The target is an HPt (histidine phosphotransfer) domain-containing protein from Eubacteriales, possibly a single domain of a longer chain. The site is a mostly helical surface where hydrophobic side chains lie among lysines and arginines, and the binder is a nanobody of 113 residues. All structures and binding effects described here come from computation, and nothing has been measured.

Target sequence: MTLMFSDRGYGMTIEMLAELGANVEEGVKRCAGNEAFYLKMISKALEAERYNSLSEKIREKDMDKAFEEAHALKGILANLSLEPILKPVNEMTEFLRSRTDMDYTDLINEMRENRDVFVRAMGREER

Starting nanobody: DVQLVESGGGLVQPGGSLRLSCAASESIFSNFFLAWYRQGPGEQRELVAVIFGEDDSIYADSVKGRFTISRDNAKNMVYLLMSNLRPEDTAVYYCNRLIGGPWGQGTQVTVSS

Folding the sequences together gives this model.
């Protein structure tokens, strides 16, 4: 059983983030060694609103806003070293930079699935 | 290299307010994590506040409810509004990107009777 803030996987730990593929050493270093601060930022970065909005903008073919949102999300994920989520987001950001009209479904699915892995690890209360 | 220049520090009495400013030498659009740090006498530099995304912010517990970080992307500015200041807020305050970069000179805030 992974050590958690609560019994049944509620909450998130530095060790859990590392097991899921985050580069926690670099992320915590950017927070001046403040692990609690890093975990707060991780929690905010995993909130569904940004991912839902980006997916919506791509579906609507609002390519300017889609690029703006993907670029912002890329920056957030890179700063927090959330590498598994960053990978598809970085790739879609480059296509969106040139406003490439293509089917983004696989990239969106990869982004959302990889985010969901972290969210499930935080616990049942973080839907 | 993006240069960040802090200003707005000064001497203030307990309970007072100050607004710190951070001017960026070029666009900071692609780096959404901008942060205020501080270093008190004989202390290590500590993270005080972070702004990211469209204006999400996170604060150290010691300043939450008293400090507000904000930004103006059109002016390449980041701000820290400090209210209800306490002697323990005395420090040199620094602005930086979370991913790092050169530290500026900082701006001194002194809270004293």
């Amino acid at each position: 059983m992974t050590l958690m803030f609560s019994d049944r996987g509620y909450g998130m730990t530095i060790e859990m983030l590392a097991e899921l593929g985050a580069n926690v050493e670099e992320g915590v270093k950017r927070c001046a060694g403040n692990e609690a601060f890093y975990l707060k930022m991780i929690s905010k970065a995993l909130e569904a609103e940004r991912y839902n909005s980006l997916s919506e903008k791509i579906r609507e073919k609002d390519m300017d806003k889609a690029f703006e949102e993907a670029h912002a999300l890329k920056g957030i994920l890179a700063n927090l070293s959330l590498e598994p989520i960053l990978k598809p987001v970085n790739e879609m950001t480059e296509f969106l930079r040139s406003r490439t009209d293509m089917d983004y479904t696989d990239l969106i699915n990869e982004m959302r699935e990889n985010r969901d892995v972290f969210v499930r690890a935080m616990g049942r209360e973080e839907r | 290299d993006v240069q960040l220049v802090e200003s707005g520090g000064g001497l203030v009495q307990p309970g007072g307010s100050l607004r710190l400013s951070c001017a960026a030498s070029e666009s900071i659009f692609s780096n959404f994590f901008l942060a205020w740090y501080r270093q008190g006498p004989g202390e290590q530099r500590e993270l005080v506040a972070v702004i990211f995304g469209e204006d999400d912010s996170i604060y150290a517990d010691s300043v939450k409810g008293r400090f507000t970080i904000s930004r103006d992307n059109a002016k390449n500015m980041v701000y820290l509004l400090m209210s209800n200041l306490r002697p323990e807020d005395t420090a040199v305050y620094y602005c930086n990107r979370l991913i790092g970069g050169p530290w500026g000179q900082g701006t001194q805030v002194t809270v004293s009777s």

Numbering runs sequentially along each chain, with no antibody scheme. The target's F37, M41 and I76 form a hydrophobic patch, with R30, K40, K44, R50 and N79 around it. The starting design, our initial running best, meets this surface with all three CDR loops and some framework. Mutations are always in the binder.

The first variant makes F29K and S30L in CDR1, where neither original residue has lasting contact with the target. Predicted affinity is essentially unchanged, and the starting design stays. The new side chains also fail to engage, which probably explains why such different chemistry matters so little.

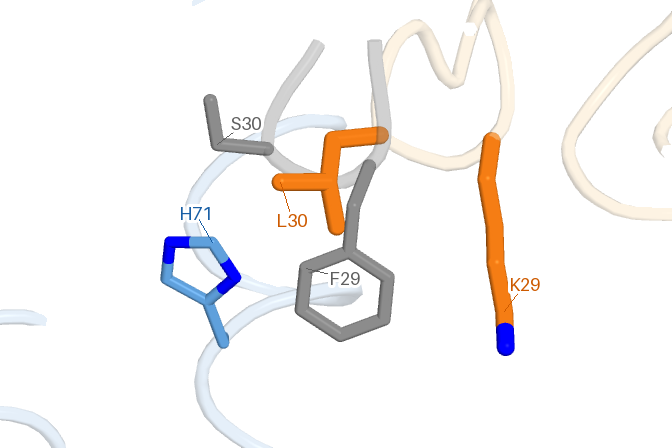
F29K and S30L near the target's H71, with old side chains in gray, new ones in orange and target residues in blue. These views use one predicted model apiece and draw its polar contacts as dashes; the text counts only contacts that most of the models share.

Next come I58V in CDR2 and I99G in CDR3. I58 rests against the target's F37, K40, M41 and K44, while I99 leans on the target's N79 and hydrogen bonds to it through the backbone. Predicted affinity is much higher, and this becomes the running best. V58 keeps most of the isoleucine's contacts, and G99 forms a backbone-to-backbone hydrogen bond with the target's R30. Glycine's flexibility may let the loop reach that partner, though either mutation could be responsible for the gain.

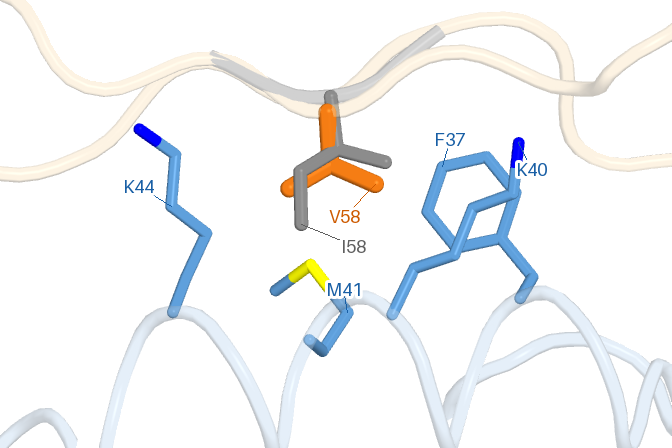
I58V beside the target's F37, K40, M41 and K44.

Y59R and G99T alter two residues that bond through their backbones, Y59 to the target's K40 and G99 to its R30. The variant has much lower predicted affinity and is dropped. R59 keeps its bond, but T99 loses the one to R30, and the binder's D56 loses a salt bridge to the target's K44. Threonine may restrict a backbone shape that glycine allows.

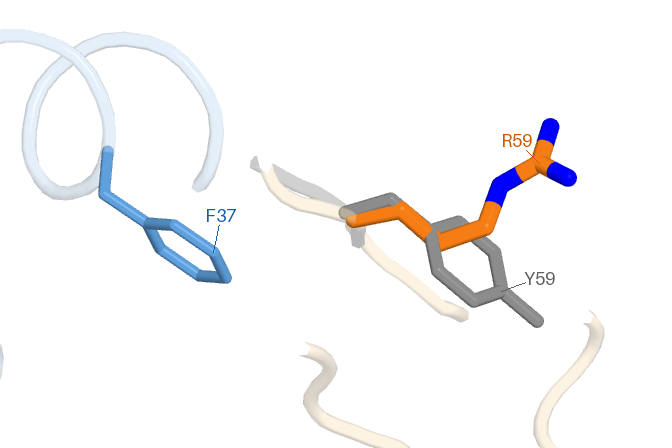
Y59R with the target's F37.

F33M replaces a CDR1 ring that lies against the target's M41, I76 and N79, and G53D adds an acid at a CDR2 position with no regular contact. Predicted affinity is higher, so both join the running best. M33 keeps all three partners and also reaches the target's L80, while D53 just grazes its A72. A flexible methionine may fit better, or the acid may suit the basic surroundings; the pair cannot tell us which.

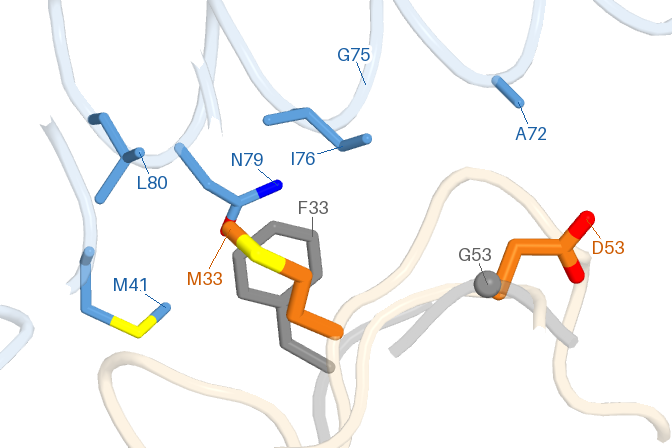
F33M and G53D with the target's M41, A72, G75, I76, N79 and L80.

The following variant combines N31D and F52E. In the running best, N31 touches and hydrogen bonds to the target's H71, and F52 sits against its M41, K44, R50 and I76. Predicted affinity comes out far lower. D31 lets go of H71, and E52 only brushes K44. Even with basic residues nearby, a glutamate seems a poor substitute for a ring covering hydrophobic surface.

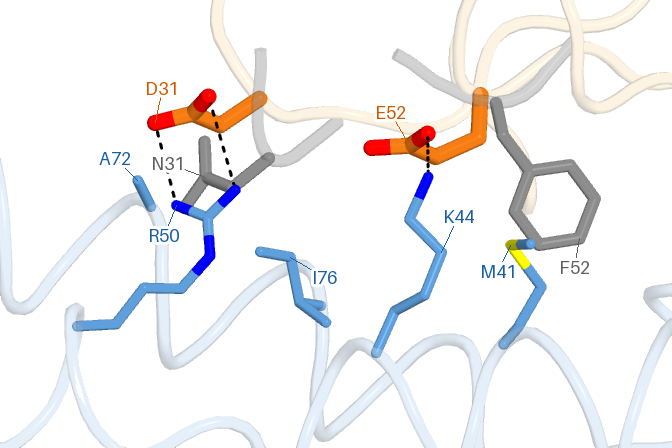
F52E and N31D with the target's M41, K44, R50, A72 and I76, the old binder overlaid on the new pose.

D53R reverses the charge beside the target's A72, and V58L enlarges a residue touching its F37, K40, M41 and K44. The result is lower predicted affinity. R53 hardly reaches the target's E69, and L58 has the same partners as valine. The contacts do not explain the loss, though a positive charge may be unwelcome on this basic face.

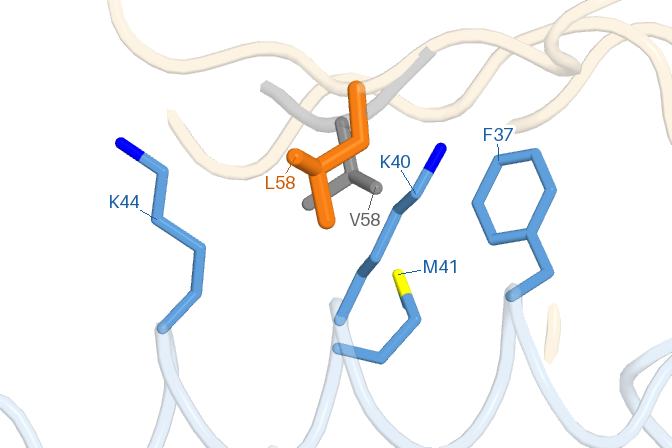
V58L among the target's F37, K40, M41 and K44.

Two hydrophobic swaps follow, V50L and F52L. V50 meets the target's F37 and M41, and F52 spans M41, K44, R50 and I76. Predicted affinity is much lower. L50 retains its partners, but L52 keeps only K44 and I76, and the binder's A60 comes away from F37. Being hydrophobic is apparently not enough here, and shape probably matters too.

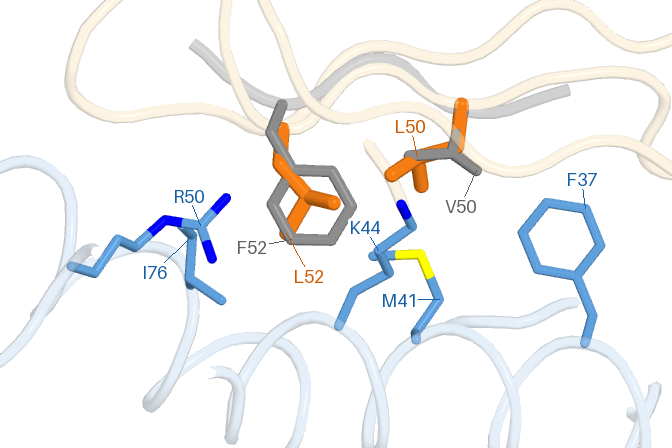
V50L and F52L with the target's F37, M41, K44, R50 and I76.

Another variant pairs F52L, at that same aromatic contact, with G99L, at the backbone link to the target's R30. It ends up far lower in predicted affinity. L52 now touches only the target's M41. L99 rests against R30 and bonds to N79, much as the starting isoleucine did, but the backbone bond to R30 is gone. Either loss could account for the drop.

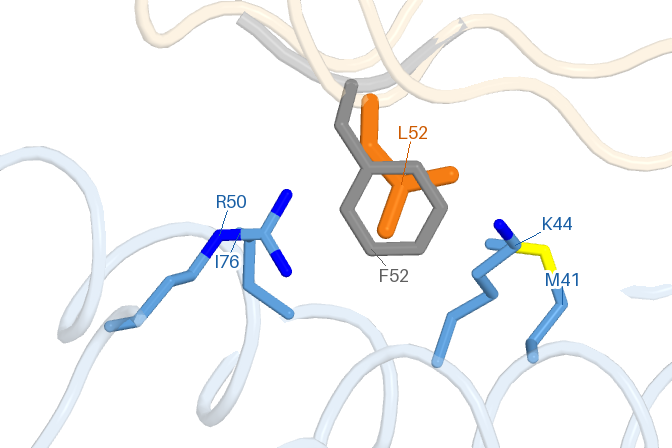
F52L with the target's M41, K44, R50 and I76.

N31S shortens the residue bonded to the target's H71, while V58M lengthens the one against F37, K40, M41 and K44. This gives a much lower predicted affinity. S31 no longer holds H71, and although M58 keeps its neighbors, the nanobody settles in a different position. The longer side chain may be nudging it aside.

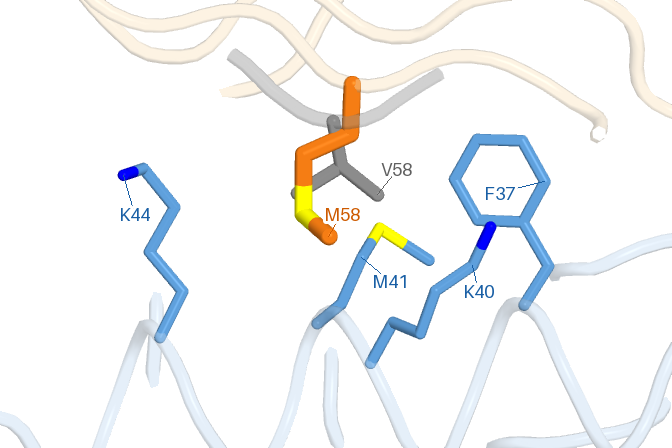
V58M beside the target's F37, K40, M41 and K44.

With N31H and L98P, the changes fall on the partner of the target's H71 and on a CDR3 leucine that lies along its R30. Predicted affinity is lower. H31 skims the target's E68 and H71 without the hydrogen bond, and P98 only glances off R30 and N79. Two firm contacts have become marginal, which is a plausible cause.

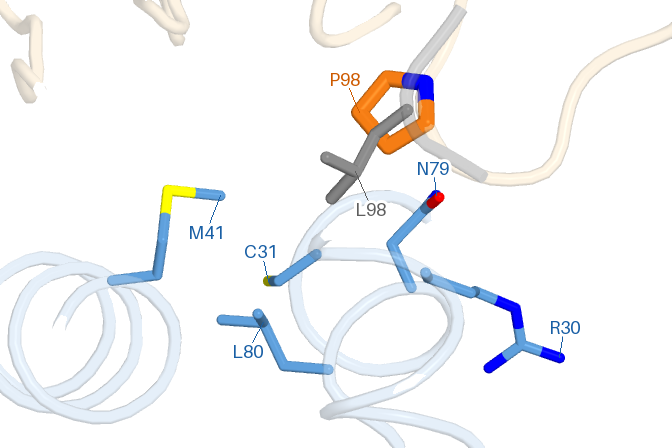
L98P with the target's R30, C31, M41, N79 and L80.

F52G removes the ring from the target's M41, K44, R50 and I76, and S57M extends a residue that lightly touches K44. Here predicted affinity is far lower. Neither new residue engages, the nanobody moves, and the backbone bond from its Y59 to the target's K40 disappears. The ring may help hold the whole interface in register.

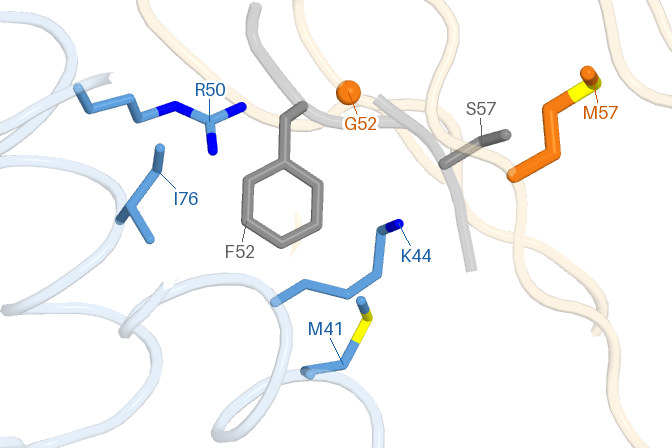
F52G and S57M with the target's M41, K44, R50 and I76.

M33L changes the residue touching the target's M41, I76, N79 and L80, and L98N puts a polar group in place of the leucine on R30. Lower predicted affinity follows. L33 falls short of L80, and N98 trades the R30 contact for a hydrogen bond to N79. That bond may not repay the lost nonpolar contact.

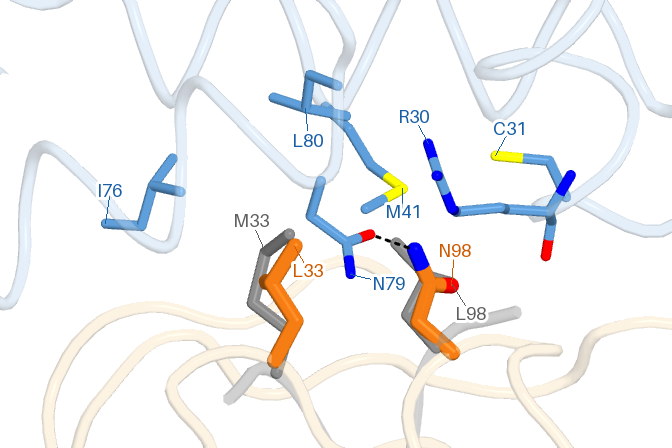
M33L and L98N with the target's R30, C31, M41, I76, N79 and L80.

Then come D56H and L98A. D56 forms salt bridges with the target's K44 and R50, though it is also close to the acidic E47, and L98 touches R30. Predicted affinity is much lower. The nanobody sits differently, with H56 against the target's F37, K40, M41 and K44, and A98 against N79. Losing the acid may remove a charge pairing that orients CDR2.

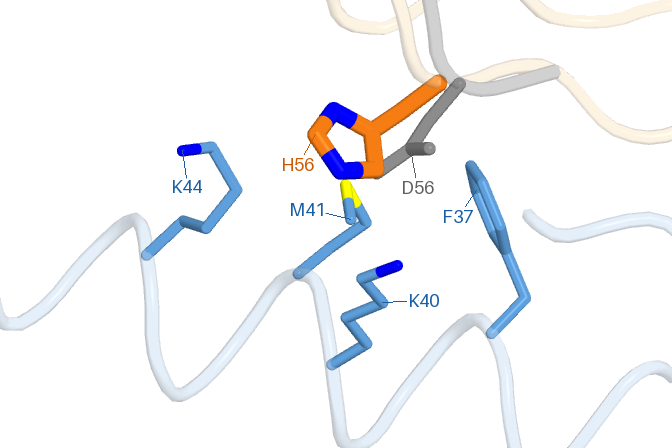
D56H with the target's F37, K40, M41 and K44, the old binder overlaid on the new pose.

F52K and D56N replace the ring and the acid that both meet the target's K44 and R50. The pair leaves predicted affinity far lower. No reliable binding arrangement emerges, so new contacts cannot be read. Adding a positive charge and removing a negative one beside two basic residues is a likely problem, as is losing the ring.

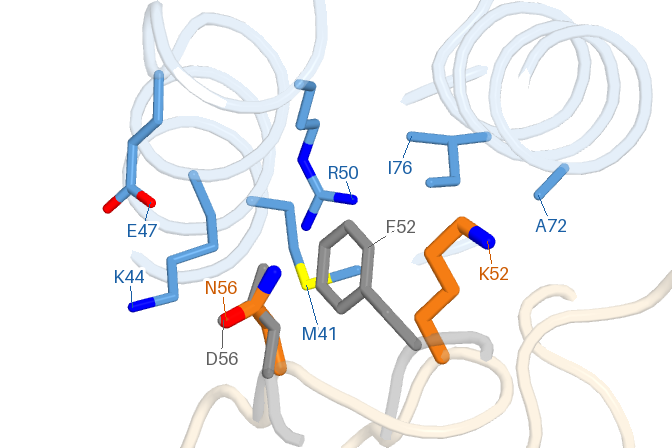
F52K and D56N overlaid on the earlier design's pose, with the target's M41, K44, E47, R50, A72 and I76.

S57Y and V58F bring aromatics to the serine grazing the target's K44 and the valine touching F37, K40, M41 and K44. Predicted affinity is considerably lower. Y57 finds no partner, and F58 keeps the same four, while the binder's D56 loses its salt bridge to the target's R50. Extra bulk may displace the loop.

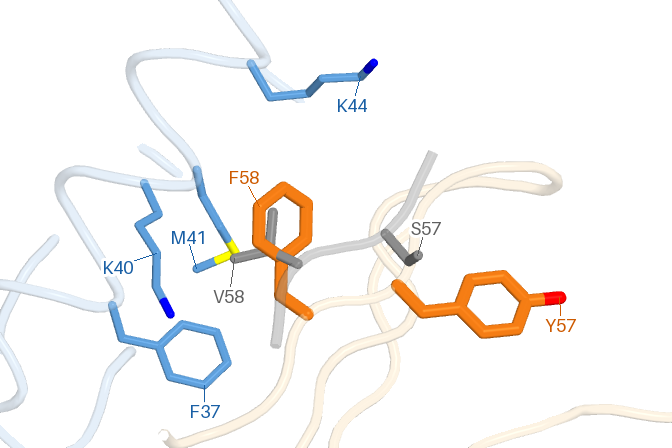
S57Y and V58F with the target's F37, K40, M41 and K44.

N31Q lengthens the amide bonded to the target's H71, and V50W puts a large ring where valine meets F37 and M41. The variant is much lower in predicted affinity. Q31 loses the hydrogen bond, W50 keeps only M41, and the binder's F52 separates from M41. Tryptophan probably crowds its neighbors.

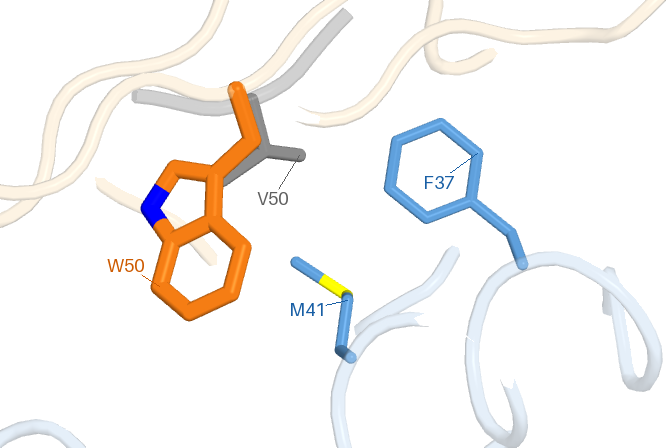
V50W with the target's F37 and M41.

F32P changes a single CDR1 residue, one with no sustained target contact. Predicted affinity is higher, and this becomes the running best. P32 nestles against the target's A72, G75 and I76, and the binder's E54 now touches R50, although M33 leaves L80 and L98 leaves R30. The compact proline ring likely suits the surface left by alanine and glycine, and may also stiffen the loop.

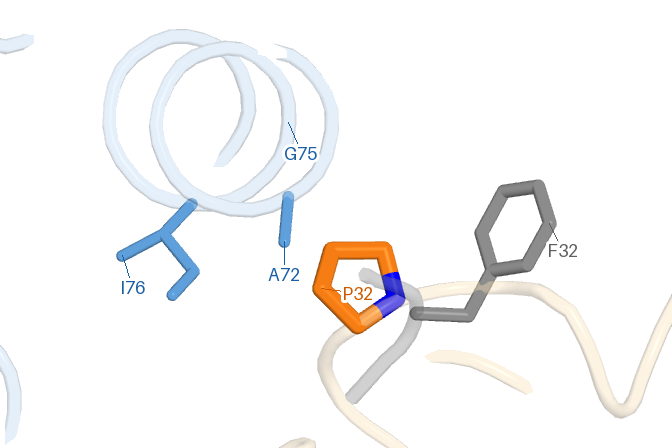
F32P against the target's A72, G75 and I76, the old binder overlaid on the new pose.

That variant is the best overall, carrying F32P, F33M, G53D, I58V and I99G. Its predicted affinity is much higher than the starting design's, and its interface is modelled with confidence.

Final nanobody: DVQLVESGGGLVQPGGSLRLSCAASESIFSNPMLAWYRQGPGEQRELVAVIFDEDDSVYADSVKGRFTISRDNAKNMVYLLMSNLRPEDTAVYYCNRLGGGPWGQGTQVTVSS

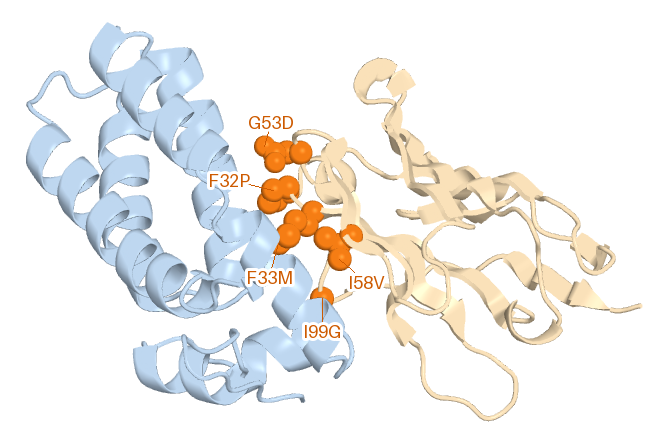
The final complex, with the target in pale blue, the binder in pale orange and side chains that differ from the start as orange spheres.

The predictions favor closely fitted hydrophobic cover for the target's F37, M41 and I76. On the binder, that means phenylalanine at 52, small valines at 50 and 58, methionine at 33 and proline at 32, supported by framework L47 and A60. Only the proline was tested alone, so the other preferences are inferred from paired mutations.

Around that core, the predictions favor acids facing the target's basic residues. In the final model, the binder's D53 pairs with R50 and its D61 with K40, while backbone hydrogen bonds join G99 to R30 and Y59 to K40. The binder's N31, D56 and L98 also look worth keeping, since every variant replacing them has lower predicted affinity, although their earlier favorable contacts do not persist in the final model. The changes to avoid are removing the ring at 52, adding bulk at 50 or 58, giving 99 a side chain and bringing positive charge into CDR2.